The target is a VOC domain-containing protein from a Dehalococcoidia bacterium.

Target sequence: MSEASMRGPVLILITEDITRAIEYYRDTLGFELANAKPEDDPTWCLLKRDDVRIMFLGQHEHGDEEDGHNHDDEGQDHQHAPGVNSLYFYPDNVDALWDQLKDKIEVEVPLQDMDYGMREFTIRDPNGYALNFGTPNGG

Starting binder: SNYDPEPDVKVQGGVKTYEEKYKVLEMAENYLKEVVEEEEDPEERRWYKNLLKAVEKQKKEAKEIIESQ

The two are predicted to dock like this:
């Protein structure tokens, strides 16, 4: 860790299944579980890999009890807007990451060189998030 | 590290409105307050405090926007 390095953004994401998110991000995507509480049945977690940090918050009874559904404030609907469930990460070696993951994940866009100077691939996680991984200049 | 800048917090994953953003940030705030109290490693506790501060700031900003609508 460099002395003056900036930390990357902390992503705060919702999941319906904290344990599954932990297992997928840790065991498939190579994240480290930095924290989860309560230990036996966590309601939130913090995952990290290099400069990337993700805080998942569980949706267990997410505080909207108006009609007895889990997330029914009507501000939450099936996703129609482009990019809202799409996340972008910058690995230092996208080819190595691709080789590590390609046989373990649901590939949405296979690794390729994009015309805007990125070498990238896209996968779909169990929550329905599209995860984009790219390195500048066709790394 | 010697200098801990405020973390850049990004709330994503189905959040479309400032009301939804506020609710997510409030959940994060509640969990982080507990973690700050329980974390024994001073460096990790400082990191969580800085994250909590960033979350509180964004929650206040979202509330101001909600009230201005």
């Amino acid at each position: 860790m460099s002395e003056a390095s900036m930390r990357g953004p902390v992503l705060i994401l919702i999941t319906e299944d904290i344990t599954r998110a932990i297992e997928y991000y840790r065991d498939t995507l190579g994240f480290e579980l930095a924290n989860a509480k309560p230990e036996d049945d966590p309601t939130w977690c913090l995952l990290k890999r290099d400069d990337v940090r993700i805080m998942f918050l569980g949706q267990h009874e997410h505080g909207d009890e108006e009609d007895g559904h889990n997330h029914d404030d009507e501000g939450q609907d099936h996703q129609h807007a482009p990019g809202v469930n799409s996340l972008y990460f910058y690995p230092d070696n996208v080819d190595a990451l691709w080789d590590q993951l390609k046989d373990k994940i649901e590939v949405e866009v296979p690794l390729q060189d994009m015309d805007y100077g990125m070498r990238e691939f896209t996968i779909r996680d169990p929550n329905g998030y599209a995860l984009n991984f790219g390195t500048p200049n066709g790394g | 590290s010697n200098y801990d800048p405020e973390p850049d917090v990004k709330v994503q994953g189905g959040v479309k409105t400032y009301e939804e953003k506020y609710k997510v940030l409030e959940m994060a705030e509640n969990y982080l307050k507990e973690v700050v109290e329980e974390e024994e490693d001073p460096e990790e506790r400082r990191w969580y405090k800085n994250l909590l501060k960033a979350v509180e700031k964004q929650k206040k900003e979202a509330k101001e926007i909600i009230e201005s609508q």

All structures and binding effects here are predictions from modelled interfaces, not measurements.

The first variant combines P7R, K16S and E20L. Binder K16 forms a salt bridge with target D77 and rests on Q79, while P7 and E20 graze target V10 and Q76. Predicted verdict: a large loss. No reliable pose emerges. Removing the salt bridge may contribute, but the changes cannot be separated.

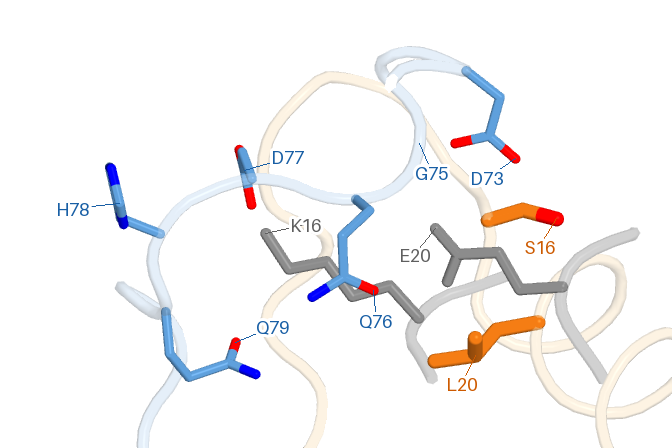
K16S and E20L overlaid on the earlier pose near target Q76, D77 and Q79, with old side chains gray, new ones orange and target residues blue. Here and below, any dashes link polar atoms that lie close in one sampled model; the discussion ignores those that don't recur across predictions.

Next come D8N, E20L and E38D. D8 lies against target P9 and pairs backbones with V10; E20 and E38 brush target Q76 and K37. As a result, much predicted affinity is lost. The pose is too uncertain to show why.

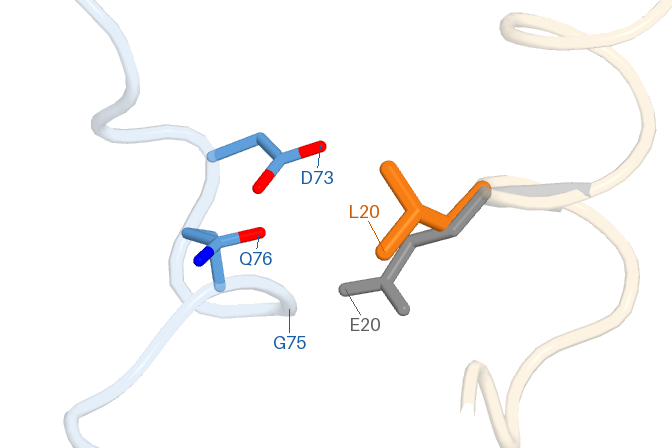
E20L overlaid on the earlier pose near target D73, G75 and Q76.

Q12W, L32W and W47K follow. Q12 pairs backbones with target I12, L32 touches target M55, and W47 covers target V10, L46 and R53. Bottom line: poorer predicted binding. No dependable pose forms. The tryptophans may crowd the interface, or lysine may be repelled by target R53.

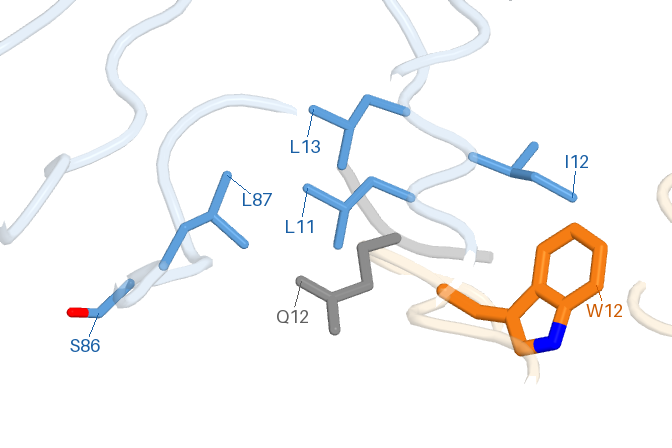
Q12W beside target L11, I12, L13 and L87.

E20M, V24M and W47Y alter the light contact with target Q76, the packing on target I14 and the cover over target V10, L46 and R53. Predicted outcome: a large loss of affinity. All three remain capable of hydrophobic packing, yet no trustworthy pose results.

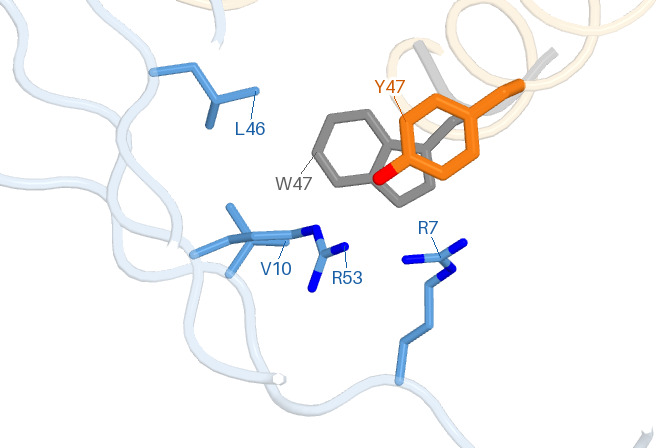
W47Y overlaid on the earlier pose near target V10, L46 and R53.

The next variant carries G14Q, K16R and E20I. The G14 backbone hydrogen-bonds to target N85, K16 pairs with target D77, and E20 skims target Q76. Modelled verdict: a large loss. The pose is again uncertain. Arginine keeps the charge, but glutamine may strain a loop suited to glycine. Every variant replacing E20 has fared much worse, though none isolates it.

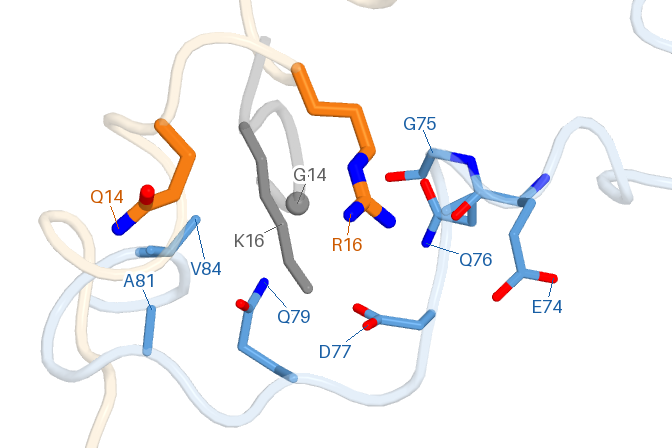
K16R and G14Q overlaid on the earlier pose near target D77, Q79 and V84.

P7H, Y31W and Y48F are tried together. P7 grazes target V10, Y31 lies on target T43, W44 and L57, and Y48 touches target L46 and hydrogen-bonds to N35. With these changes, predicted affinity is lost. The pose shifts: H7 finds no steady partner, and W31 meets target K37, P38 and W44. F48 keeps L46 but lacks the hydroxyl for N35. Binder A28 leaves target M55 as binder L51 reaches it, perhaps because the larger ring displaces the first helix.

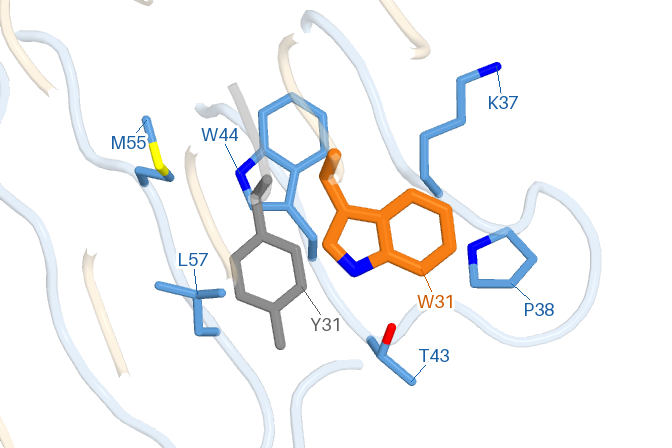
Y31W among target K37, P38, W44 and M55.

V11F enlarges a strand residue that rests on target I12. Bottom line: poorer modelled binding. F11 reaches target I14 too, but the binder moves. Despite new loop contacts, A28 and L32 leave target M55 and Y48 loses its bond to target N35. The ring seems to add local packing at the helices' expense.

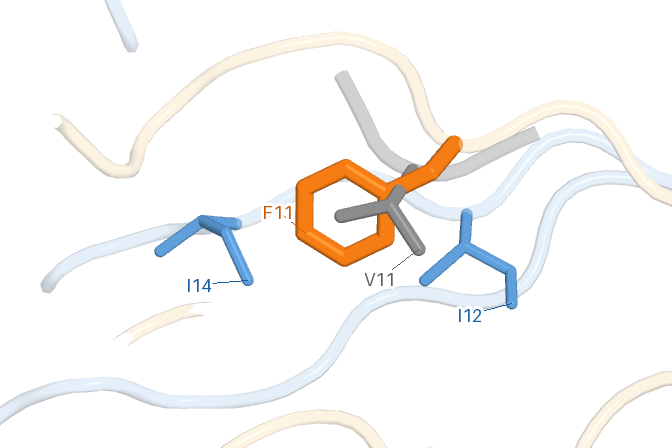
V11F beside target I12 and I14.

W47L shrinks the second-helix residue covering target V10, L46 and R53. Predicted outcome: a large loss of affinity. No reliable pose remains. This isolated change suggests that the starting design depends on tryptophan's broad surface here.

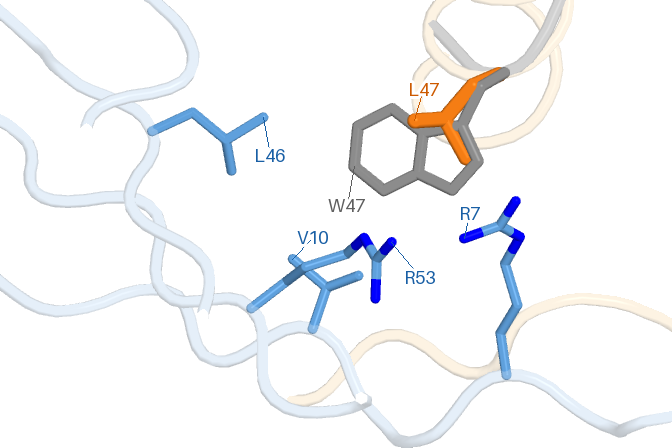
W47L overlaid on the earlier pose near target V10, L46 and R53.

G13D, Y31W and E39Q come next. G13 lightly touches target L13, V84, N85 and Y129, Y31 lies on target T43, W44 and L57, and E39 has no steady partner. Computed verdict: a loss. D13 only grazes target N85, and Q39 target N35. W31 again meets target K37, P38 and W44 in a shifted pose. Binder L32 and V35 gain contacts, but A28 leaves target M55 and Y48 loses target N35. The repetition suggests that tryptophan is too bulky at 31, though it is never tested alone.

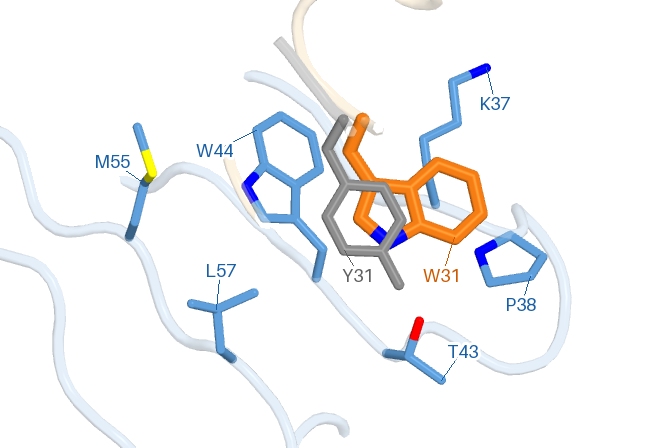
Y31W near target K37, P38, T43 and W44.

D8E lengthens the strand residue that touches target P9 and pairs backbones with V10. As a result, much predicted affinity is gained, and this variant becomes the running best. E8 keeps the same charge and partners, so the contacts do not explain the gain.

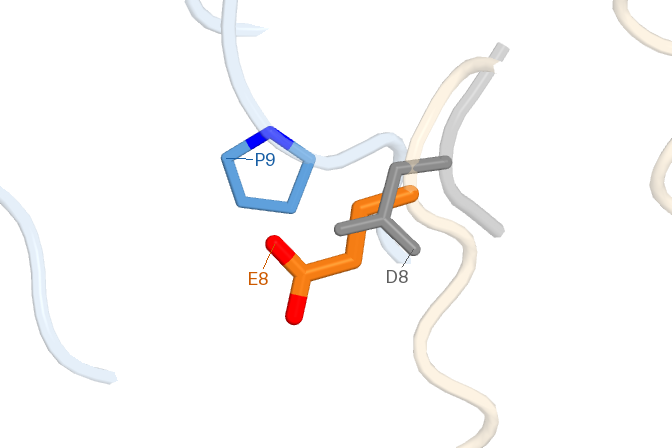
D8E beside target P9.

K10E, Q12R and Y31I are added to that design. K10 touches target P9 and L11 and pairs backbones with V10 and I12. Q12 pairs with target I12 and now rests on L13 and L87. Y31 lies on target T43, W44 and L57, now also hydrogen-bonding to T43. Bottom line: improved predicted binding, and all three carry forward. E10 and R12 keep those contacts, and R12 adds a hydrogen bond to the target S86 backbone. I31 settles on target W44 and M55. A compact hydrophobic residue may fit that patch better, but the credit is shared.

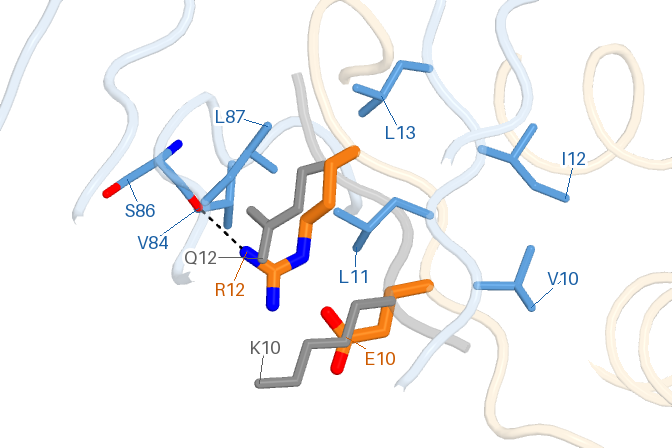
Q12R and K10E along target V10, L11, I12 and S86.

V15Y changes a loop residue with no steady target contact. Predicted outcome: essentially no change in affinity, so the running best stays. Y15 finds no lasting partner either, which probably explains the indifference.

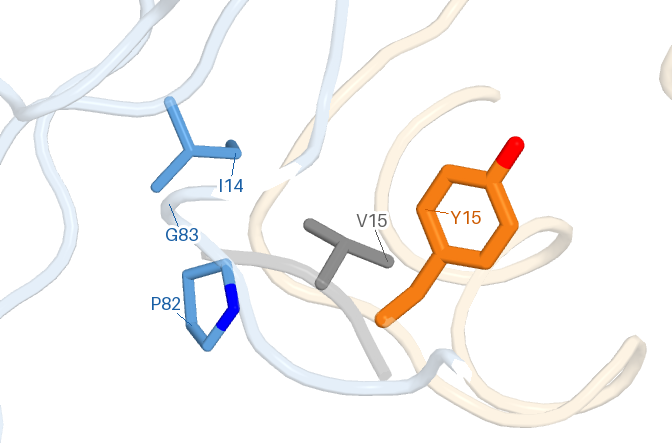
V15Y near target I14, P82 and G83.

In N2I, P5R and Y18Q, only the old P5 touches the target, lightly at R7. Predicted verdict: a gain, and a new running best. I2 rests against target D51, while R5 and Q18 have no steady partners. Binder E38 gains a salt bridge with target K37, and binder E8 leaves target P9. The new terminal contact and charge pair may both help, though no change is isolated.

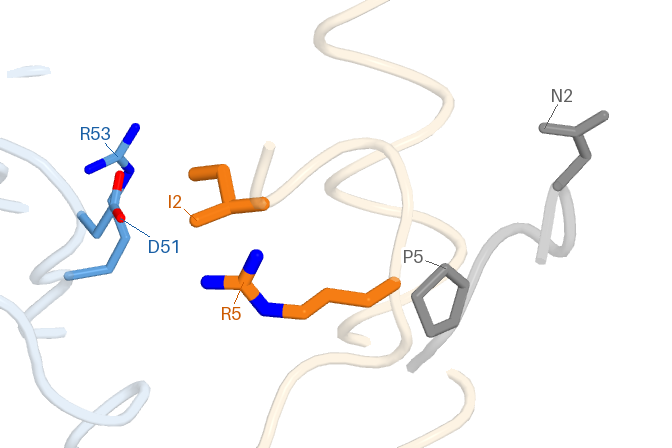
N2I and P5R near target D51 and R53, with the old binder overlaid on the new pose.

L25W enlarges a helix residue that just brushes target I12. Predicted affinity is neither clearly gained nor lost, and the change is dropped. W25 presses on target I12, and the strand and adjoining loop add contacts, but binder V24 leaves target I14. These effects may cancel.

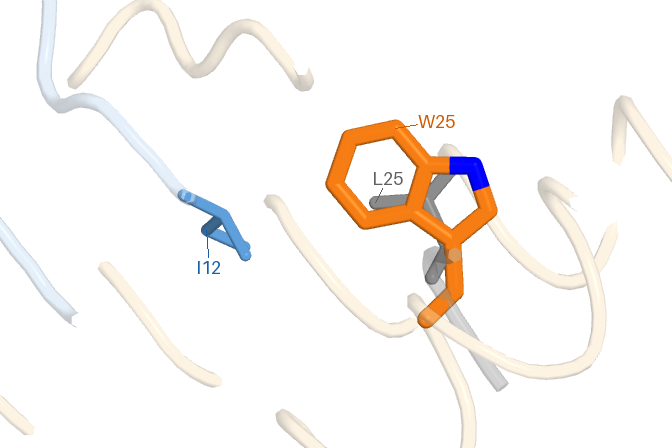
L25W beside target I12.

I2N, E6P and R12E follow. I2 touches target D51, E6 has no steady partner, and R12 pairs backbones with target I12 and lies on L13 and L87. Bottom line: poorer predicted binding. N2 loses D51, P6 makes no steady contact, and E12 keeps arginine's partners. Packing is gained elsewhere on target P9 and V10. The lost terminal contact or the charge reversal may outweigh it.

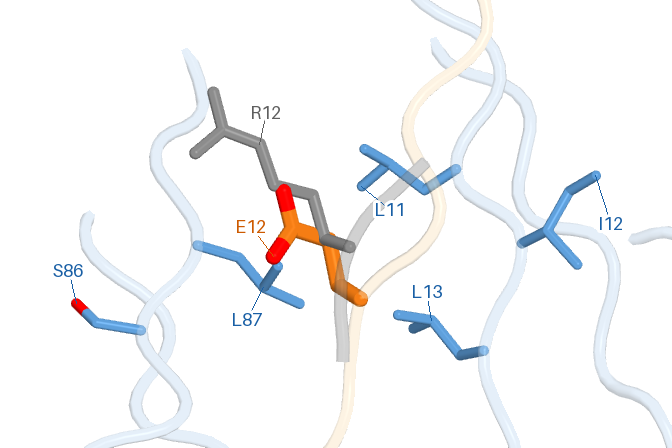
R12E beside target I12, L13 and L87.

I2L, E8I and W47V alter the contact with target D51, the residue pairing backbones with target V10, and the packing on target L46 and R53. Predicted outcome: affinity about unchanged, so the running best stays. In a shifted pose, L2 reaches both D51 and R53, I8 keeps the pairing, and V47 only skims R53. Shrinking W47 is tolerated here, unlike in the starting design, perhaps because L2 and new strand and loop contacts compensate.

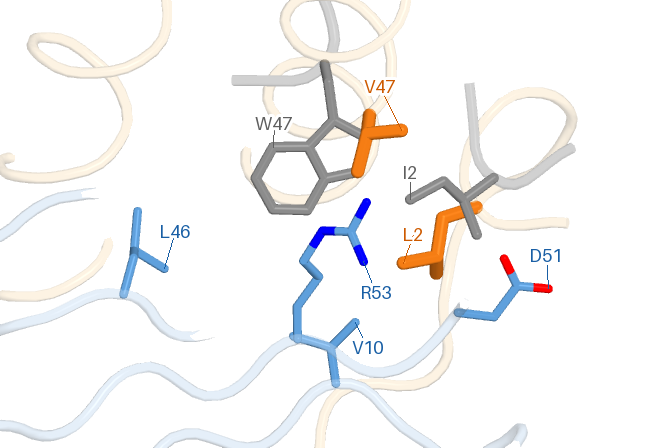
I2L and W47V near target V10, L46, D51 and R53.

The best design overall carries N2I, P5R, D8E, K10E, Q12R, Y18Q and Y31I. It has a confidently modelled interface and is predicted to bind far better than the start.

Final binder: SIYDREPEVEVRGGVKTQEEKYKVLEMAENILKEVVEEEEDPEERRWYKNLLKAVEKQKKEAKEIIESQ

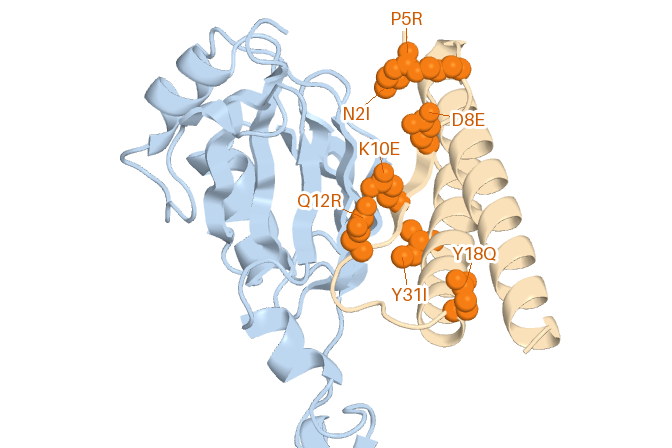
The final complex, with the target pale blue, the binder pale orange and the changed side chains as orange spheres.

The predictions favor a binder whose positions 8, 10 and 12 pair backbones with target V10 and I12. Glutamate is preferred to aspartate at 8, while E10 and R12 belong to a favorable combination. Small V11 and the loop glycines are worth keeping, with the G14 backbone bonding to target N85.

On the first helix, the models favor moderately sized hydrophobic residues: V24 on target I14, M27 on L57, A28 and L32 on M55, and I31 and V35 on W44. Acidic E38 complements target K37. On the second helix, W47 and Y48 cover target L46, and L51 meets target V10. Isoleucine or leucine at binder position 2 reaches target D51.

The predictions argue against large rings at 11 and probably 31, against shrinking W47 without compensating contacts, and tentatively against replacing E20. Extra bulk at 15 or 25 brings no predicted benefit.